The starting design is a 77-residue minibinder set against a diguanylate cyclase (GGDEF) domain-containing protein from Arboricoccus pini. The target sequence may cover just one domain of that protein.

Target: MHFFAFYDVLTGLPNRRLFLEKLLQSLEHARVINGMVAVLLLDLDRFRLINESLGFATGDQVLSAVAGRLVAQLGEQETTARLSSDEFIILVPNVGSVEAAGKMARHLLETIRSGLVLADHELSL

Starting design: MILIYFLKENEEISEKDSAIVKVPKDFTKKDFEKLKDKAIEIADEVYKLMEKKMPLLLDIKAETEDGNEFSFSKIFN

Modelled complex:
Amino acid sequence: MHFFAFYDVLTGLPNRRLFLEKLLQSLEHARVINGMVAVLLLDLDRFRLINESLGFATGDQVLSAVAGRLVAQLGEQETTARLSSDEFIILVPNVGSVEAAGKMARHLLETIRSGLVLADHELSL
Amino acid sequence: MILIYFLKENEEISEKDSAIVKVPKDFTKKDFEKLKDKAIEIADEVYKLMEKKMPLLLDIKAETEDGNEFSFSKIFN
Repeated sequence: MHFFAFYDVLTGLPNRRLFLEKLLQSLEHARVINGMVAVLLLDLDRFRLINESLGFATGDQVLSAVAGRLVAQLGEQETTARLSSDEFIILVPNVGSVEAAGKMARHLLETIRSGLVLADHELSL
Repeated sequence: MILIYFLKENEEISEKDSAIVKVPKDFTKKDFEKLKDKAIEIADEVYKLMEKKMPLLLDIKAETEDGNEFSFSKIFN
């Protein structure tokens, strides 16, 4: 099994296939312990505009930066994956409460929207 | 744009168990529909991988800072 079959080359994150396998495993475990799994879906609002106005190289830098910020905010238990050009998805396999999942989502959104400085550009997502 | 959903292997979820996720004030119904469609796609795919052994609940609730609310629920059974 090759790395590219399970991982996104640009960001090094799990791809859709690996994410779904981990989600399945998490749901099976949650059934056993009567637990709860949360999934957070992130879509980058202005990504197409960034590519069109600043070029694909800058777009790739944005995707890598977003990936890095997501991983830095999350622990080893969570799985972050890239689904498509501007879509990321996060698995939270053992949610203590629905409110905790909501707080995590809000914090991640604030982190991503706080702006990026790439090649002397400050970008708002 | 962020949309939170919970995938549970339960037949029942109460309003008390649902989180309302705060989203930016520029979050629109069109944004919600796009993310909802993606969430349904993923939930359907994982439900098939589970071989339909258990019901799967997809539950999505979001609210903008100025009080606009979006919700969707679907049971795969």

All structures and binding effects described here come from computation, and none has been measured in a laboratory.

The binder's first helix supplies much of the interface. Its I42 and V46 lie against a hydrophobic patch formed by target L23, L24, L27 and I89. Its charged residues make salt bridges: K34 with target D43, K38 with target E87, and both E41 and E45 with target R16. The binder's first strand begins with a backbone hydrogen bond from M1 to target D45. Elsewhere, binder D26 pairs with target R113, and binder L56, in the second strand, rests on target L27.

Every mutation is in the binder. Each variant is built on the incumbent, the best design so far, and compared with it. Mutations carry forward only when a variant becomes the new incumbent.

## Variant 1: L56F

L56F is predicted to be harmless, with no clear benefit. The leucine touches target L27, whereas the bulkier phenylalanine finds no lasting partner. New contacts elsewhere, including binder L49 against target L20, may offset the loss. The starting design remains the incumbent.

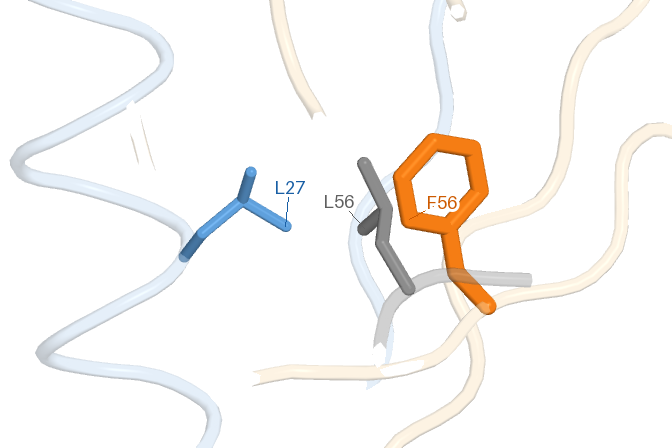
L56F beside target L27, with the old side chain in gray, the new one in orange and target residues in blue. The close-ups each come from a single predicted structure, whose polar contacts are dashed; the text goes by what most predictions agree on, which may be fewer bonds.

## Variant 2: K38E

K38E is expected neither to help nor to hurt. In the first helix, the lysine pairs with target E87 but also sits near the positive target R16. Glutamate keeps the contact with target L41 and now faces a like charge at E87. With opposite charges flanking the site, the reversal may simply trade one repulsion for another.

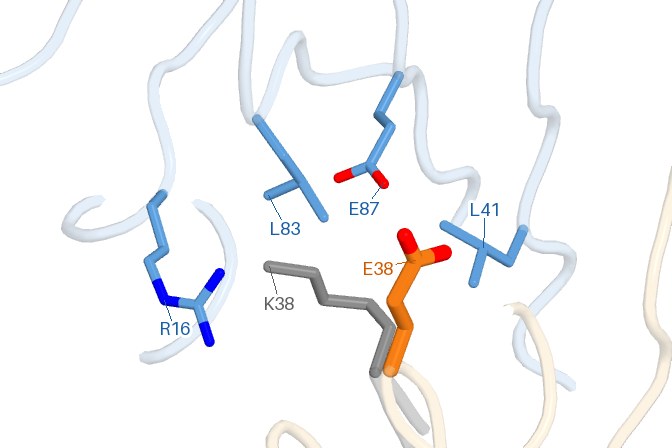
K38E among target R16, L41, L83 and E87.

## Variant 3: F6L

By the score, F6L is level with the incumbent. This first-strand phenylalanine only grazes target V37 and A38, while leucine settles against target V39. Either large hydrophobic side chain seems adequate in this design, and F6 stays.

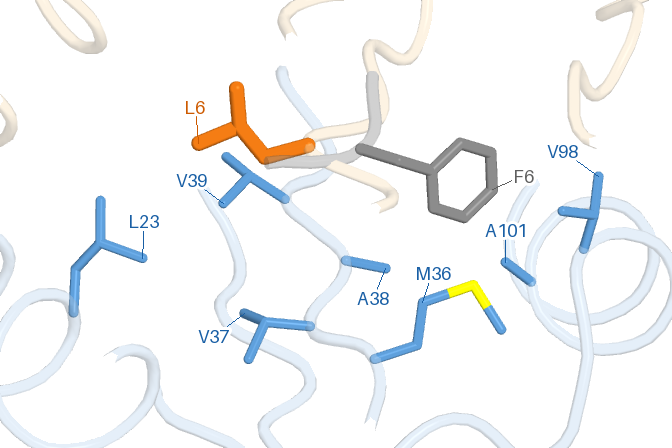
F6L with target L23, M36, V37, A38, V39, V98 and A101.

## Variant 4: E9R

E9R is far more likely to bind, by the model, and becomes the incumbent. Neither the glutamate nor the arginine holds a consistent contact with the target from this first-strand position, so the contacts do not explain the gain. A more favorable overall charge is one possibility.

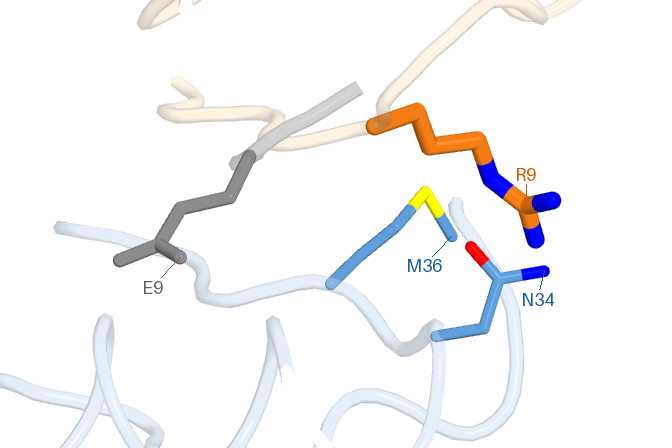
E9R near target N34 and M36, with the old binder overlaid on the new pose.

## Variant 5: L56F

L56F, now added to the design carrying R9, is expected to hurt. Phenylalanine again gives up the leucine's contact with target L27, although binder M54 now reaches that residue. The same mutation was neutral earlier, so its cost appears to depend on the rest of the design. In neither setting does the larger ring improve the fit.

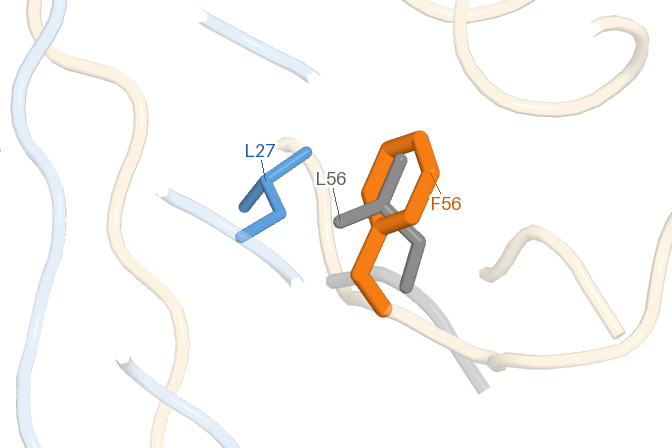
L56F and target L27 in the design carrying R9.

## Variant 6: E41R

E41R is predicted to be harmful. The helix glutamate forms a salt bridge with target R16, and the arginine replacing it engages nothing on the target. Binder I42 and V46 also lose touch with target L20 and L24, respectively. The acid probably helps hold this helix in place, which a second positive charge cannot do.

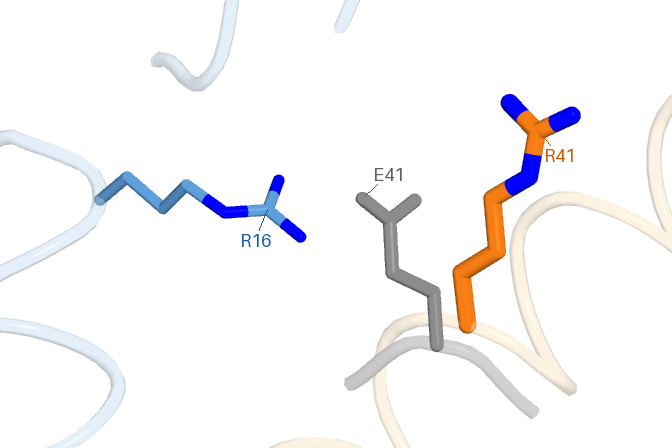
E41R beside target R16.

## Variant 7: Y5R

Y5R is expected to be a much weaker binder. The first-strand tyrosine brushes target V39, but arginine lies against target M36 instead, and the binder changes position. The hydrogen bond from binder M1 to target D45 disappears, along with some hydrophobic contacts from the helix. A charged side chain likely suits the nonpolar surface around target V39 poorly.

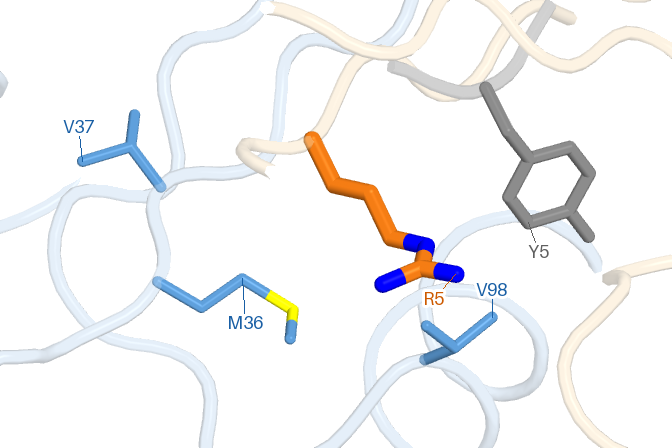
Y5R with target M36, V37 and V98, the old binder superimposed on the new pose.

## Variant 8: L35F

L35F leaves predicted binding about where it was. The helix leucine touches target L41, and phenylalanine keeps that contact while extending to target D43. There appears to be room for a ring, but placing it against an acidic residue offers little hydrophobic reward. L35 is retained.

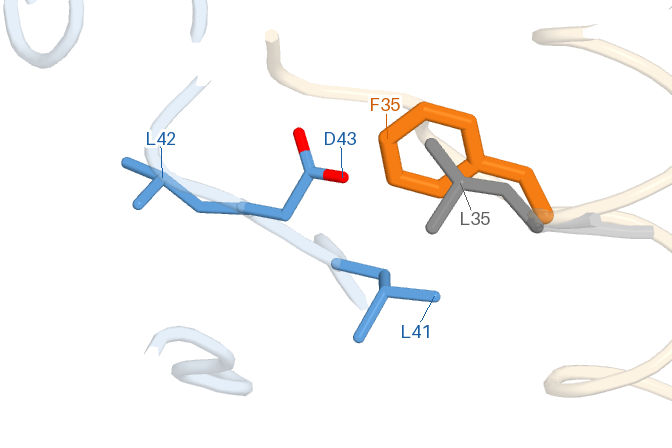
L35F next to target L41, L42 and D43.

## Variant 9: M1I

M1I is inferior by the score. The methionine's backbone hydrogen bond to target D45 gives way to isoleucine contacts with target L42 and L109. Binder I2 and I4 also gain backbone hydrogen bonds to target L41 and V39. These additions look favorable and leave the decline largely unexplained, a reminder that a richer interface need not be a better one.

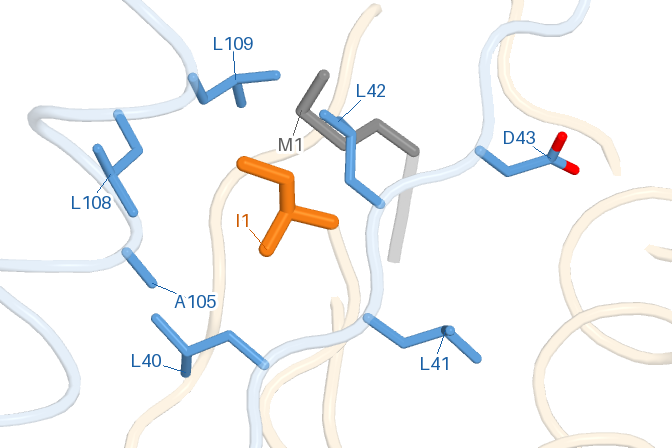
M1I among target L40, L41, L42, D43, A105, L108 and L109.

## Variant 10: K8R+K38D

K8R+K38D is less likely to bind, by the model. In the strand, K8 only skims target G35 and M36, whereas R8 lies against target R31. In the helix, D38 loses the lysine's salt bridge with target E87 and its contact with target L41, leaving acid near acid. Binder M1 also loses its bond to target D45. Glutamate was tolerated at position 38, so aspartate's shorter reach may matter, but the two mutations cannot be judged separately.

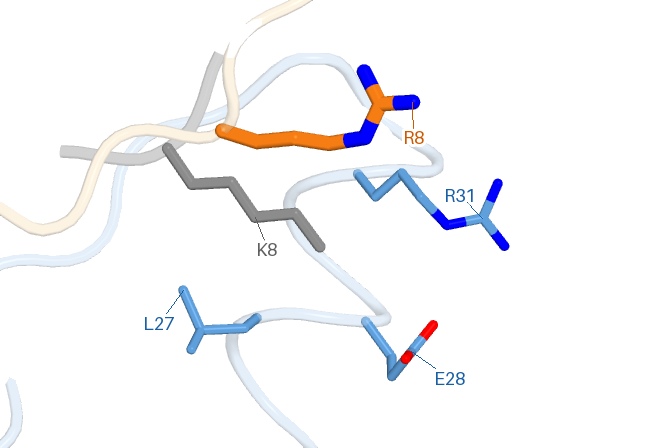
K8R with target L27, E28 and R31.

## Variant 11: E45I

E45I is predicted to be very harmful. This helix glutamate both pairs with target R16 and touches target L20, and isoleucine preserves only the second contact. Binder I42 loses target L20, while binder V46 loses target L24 and L27. The salt bridge seems to help seat the helix on the hydrophobic patch, and extra nonpolar character is no substitute.

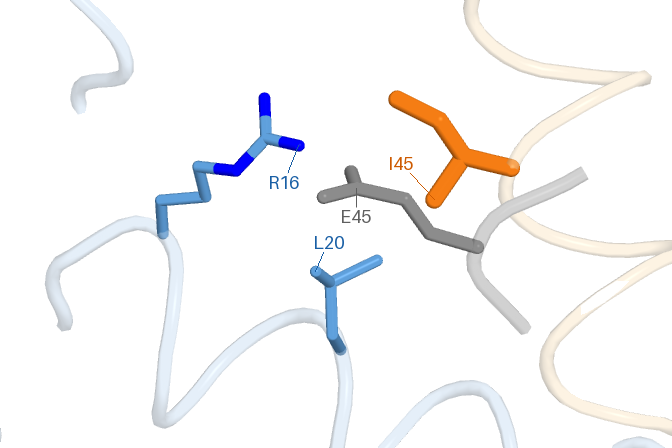
E45I beside target R16 and L20.

## Variant 12: K34R+L56Y

K34R+L56Y is expected to be a weaker binder. Arginine maintains the helix salt bridge with target D43, but tyrosine abandons the leucine's contact with target L27. The first strand gains backbone pairing, while binder M1, I42 and V46 each lose a contact. The tyrosine behaves like the earlier phenylalanine, which makes it a plausible cause, though this pair does not isolate it.

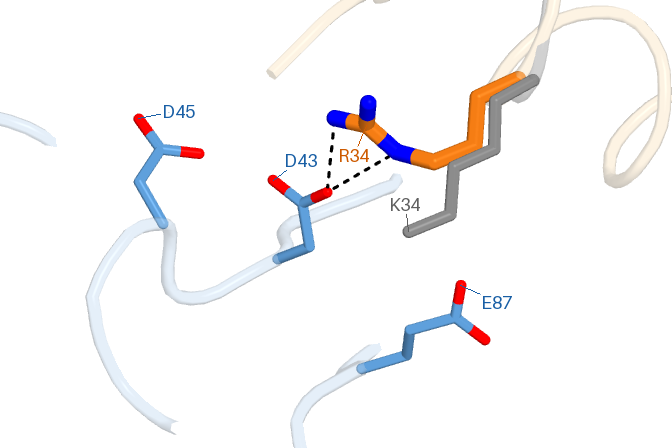
K34R near target D43, D45 and E87.

## Variant 13: Y5F

Y5F is predicted to be helpful and joins R9 in the new incumbent. Where tyrosine made only glancing contact with target V39, phenylalanine nestles against target V39 and L41 and forms a backbone hydrogen bond with V39. Binder M1, I2 and F6 gain contacts with target D43, A105 and V95, respectively, although binder M50 leaves target L24.

Removing the hydroxyl probably lets the ring sit in a nonpolar site and the two strands pair more closely. That reading also fits the poor showing of arginine here.

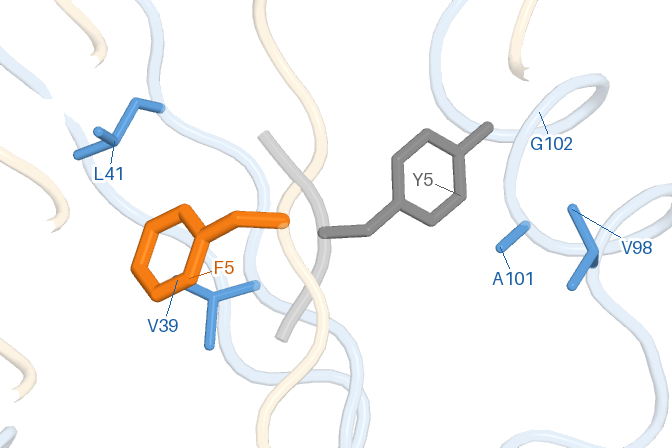
Y5F with target V39, L41, V98, A101 and G102.

## Variant 14: N10G+A39M

N10G+A39M is superior by the score, and both mutations carry forward. In the loop, glycine gives up the asparagine's hydrogen bond to target N34. In the helix, alanine hardly reaches target L41, while the longer methionine touches both target V39 and L41. Nearby contacts rearrange: binder F5 loses side-chain contact with target V39, and binder L7 moves onto it from target L23 and L27.

Methionine may fill a hydrophobic gap, and glycine may ease the turn. Their separate contributions are unknown.

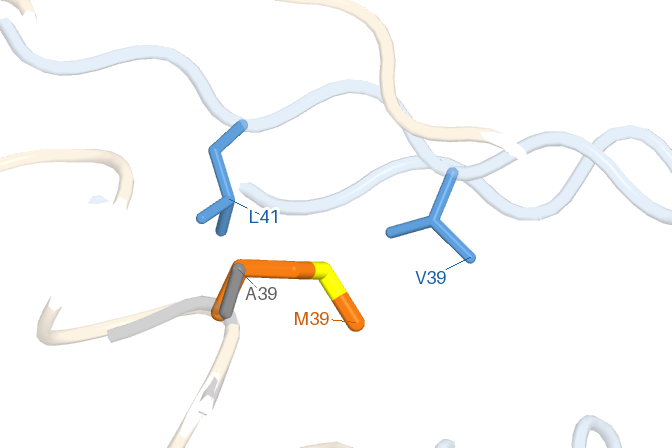
A39M beside target V39 and L41.

## Variant 15: M54I

M54I is predicted to be harmless but no improvement, so M54 stays. Both side chains lie against target R31 from a binder loop, though binder K8 loses contact with target M36 in the variant. The nonpolar stem of an arginine can presumably accommodate either shape.

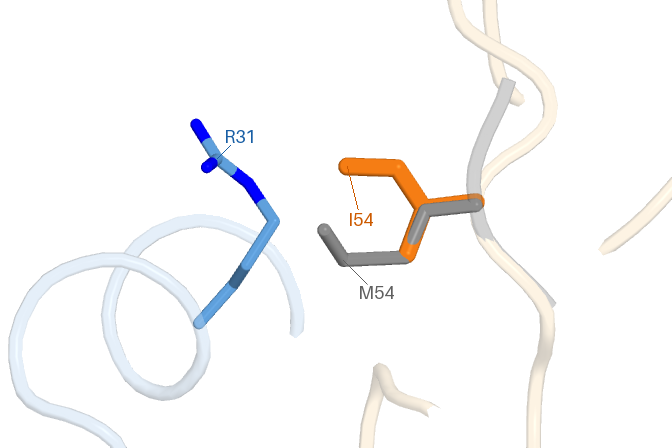
M54I against target R31.

## Variant 16: F6V

F6V is expected to hurt badly. In this incumbent, the phenylalanine occupies a hydrophobic site lined by target M36, A38, V95, V98 and A101. Valine makes only faint contact with target V37, A38 and V39, and binder M1 and I4 lose contacts too. Valine is probably too short to fill the site. The larger leucine was tolerated, but in an earlier design where F6 was much less engaged.

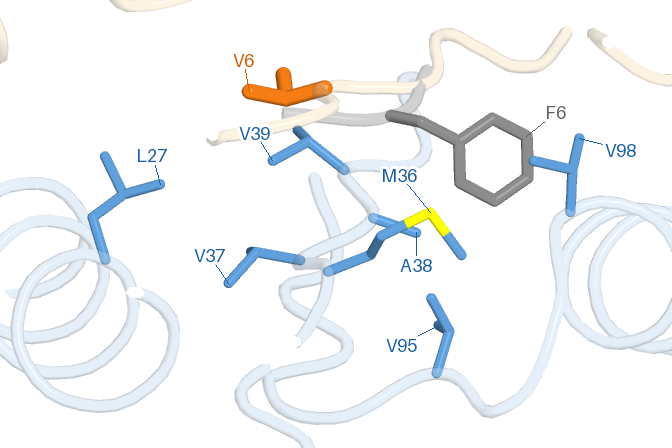
F6V among target L27, M36, V37, A38, V39, V95 and V98.

## Variant 17: L7D

L7D is far less likely to bind, by the model. The leucine pairs its backbone with target V37 and rests its side chain on target V39. Aspartate does neither, merely brushing target G35. The binder is displaced, and its M1 loses hydrogen bonds to target D43 and D45. A charge that is costly to bury, on a residue that favors strands poorly, likely disrupts the pairing as far as the N-terminus.

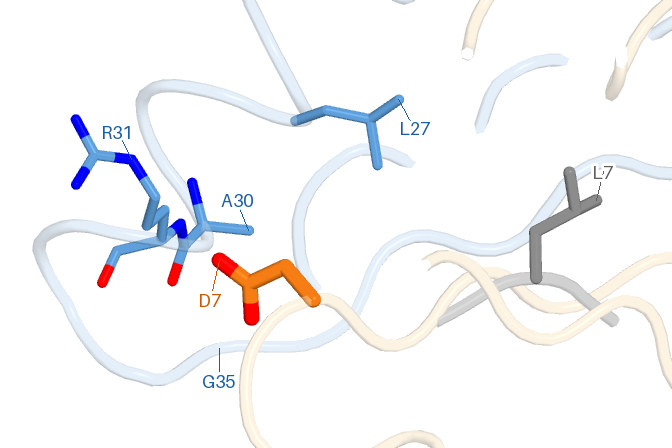
L7D with target L27, A30, R31 and G35, the old binder overlaid on the new pose.

## Variant 18: D17Q

The model finds D17Q about as likely to bind as the incumbent. The loop aspartate touches target M36, while glutamine makes no persistent contact. A few other contacts fade, and binder K8 gains one with target N34. The aspartate's contact therefore seems dispensable, though D17 is kept.

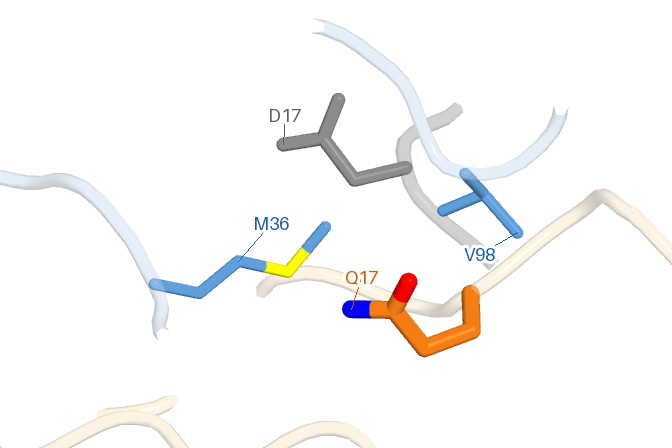
D17Q near target M36 and V98, with the old binder superimposed on the new pose.

## Variant 19: F5R+L7E

F5R+L7E is far inferior by the score. The two first-strand residues lose their backbone bonds to target V39 and V37, as well as their hydrophobic contacts with target L41 and V39. R5 only grazes the target, E7 finds no partner, and the binder moves, breaking the hydrogen bonds at its M1. The blame cannot be divided, but the result agrees with the earlier single mutations that put a charge at either position.

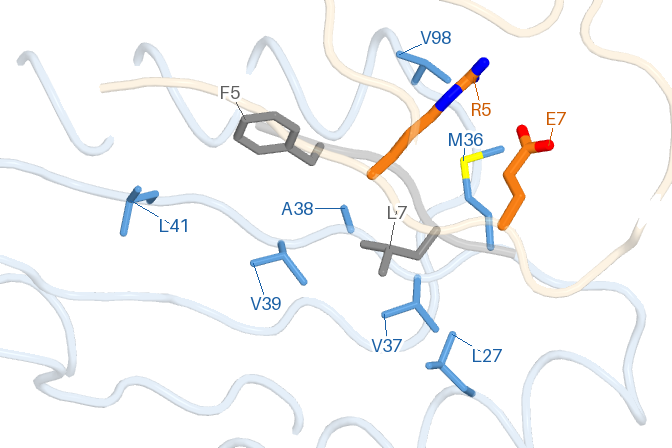
F5R+L7E with target L27, M36, V37, A38, V39, L41 and V98.

## The final design and what the target favors

The best design overall carries Y5F+E9R+N10G+A39M. It is expected to be a much stronger binder than the starting design, and its interface is predicted with confidence.

Final design: MILIFFLKRGEEISEKDSAIVKVPKDFTKKDFEKLKDKMIEIADEVYKLMEKKMPLLLDIKAETEDGNEFSFSKIFN

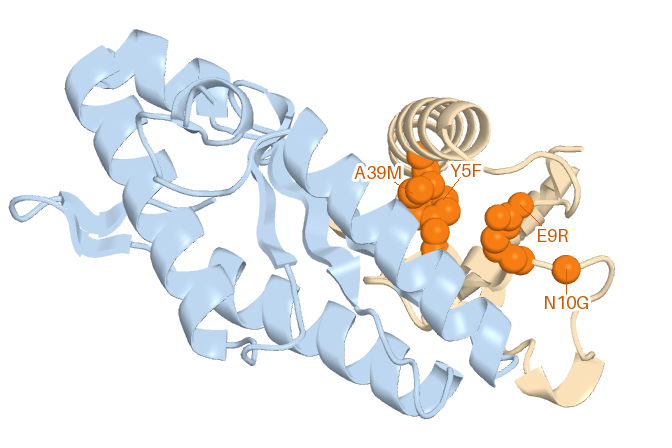
The whole final complex, with the target in pale blue, the binder in pale orange and side chains that differ from the start as orange spheres.

The predictions favor a binder strand paired along the target's own strand. Binder M1, L3, F5 and L7 make backbone hydrogen bonds with target D43, L41, V39 and V37, respectively. Position 5 does best with phenylalanine, position 6 needs a large hydrophobic side chain, and position 7 suits leucine. Binder I2 and I4 add nonpolar contacts around target L40 and A105, and methionine is preferred to isoleucine at position 1.

Arginine is favored at binder position 9. In the final complex it touches target L27 and R31 and forms a salt bridge with target E28, although these contacts were not evident when it was introduced.

Along the binder helix, the predictions favor acids at positions 41 and 45, facing target R16. Beside them, hydrophobic I42 and V46 cover the patch running from target L83 and I89 to L23, L24 and L27. Binder M39, favored together with G10, adds contact with target V39 and L41. Binder positions 17, 35 and 54 tolerate the substitutions tried, as position 38 does glutamate.

The changes to avoid, by these predictions, are charges at binder positions 5 and 7, a small side chain at 6, an aromatic ring in place of L56, and the loss of either acid that pairs with target R16.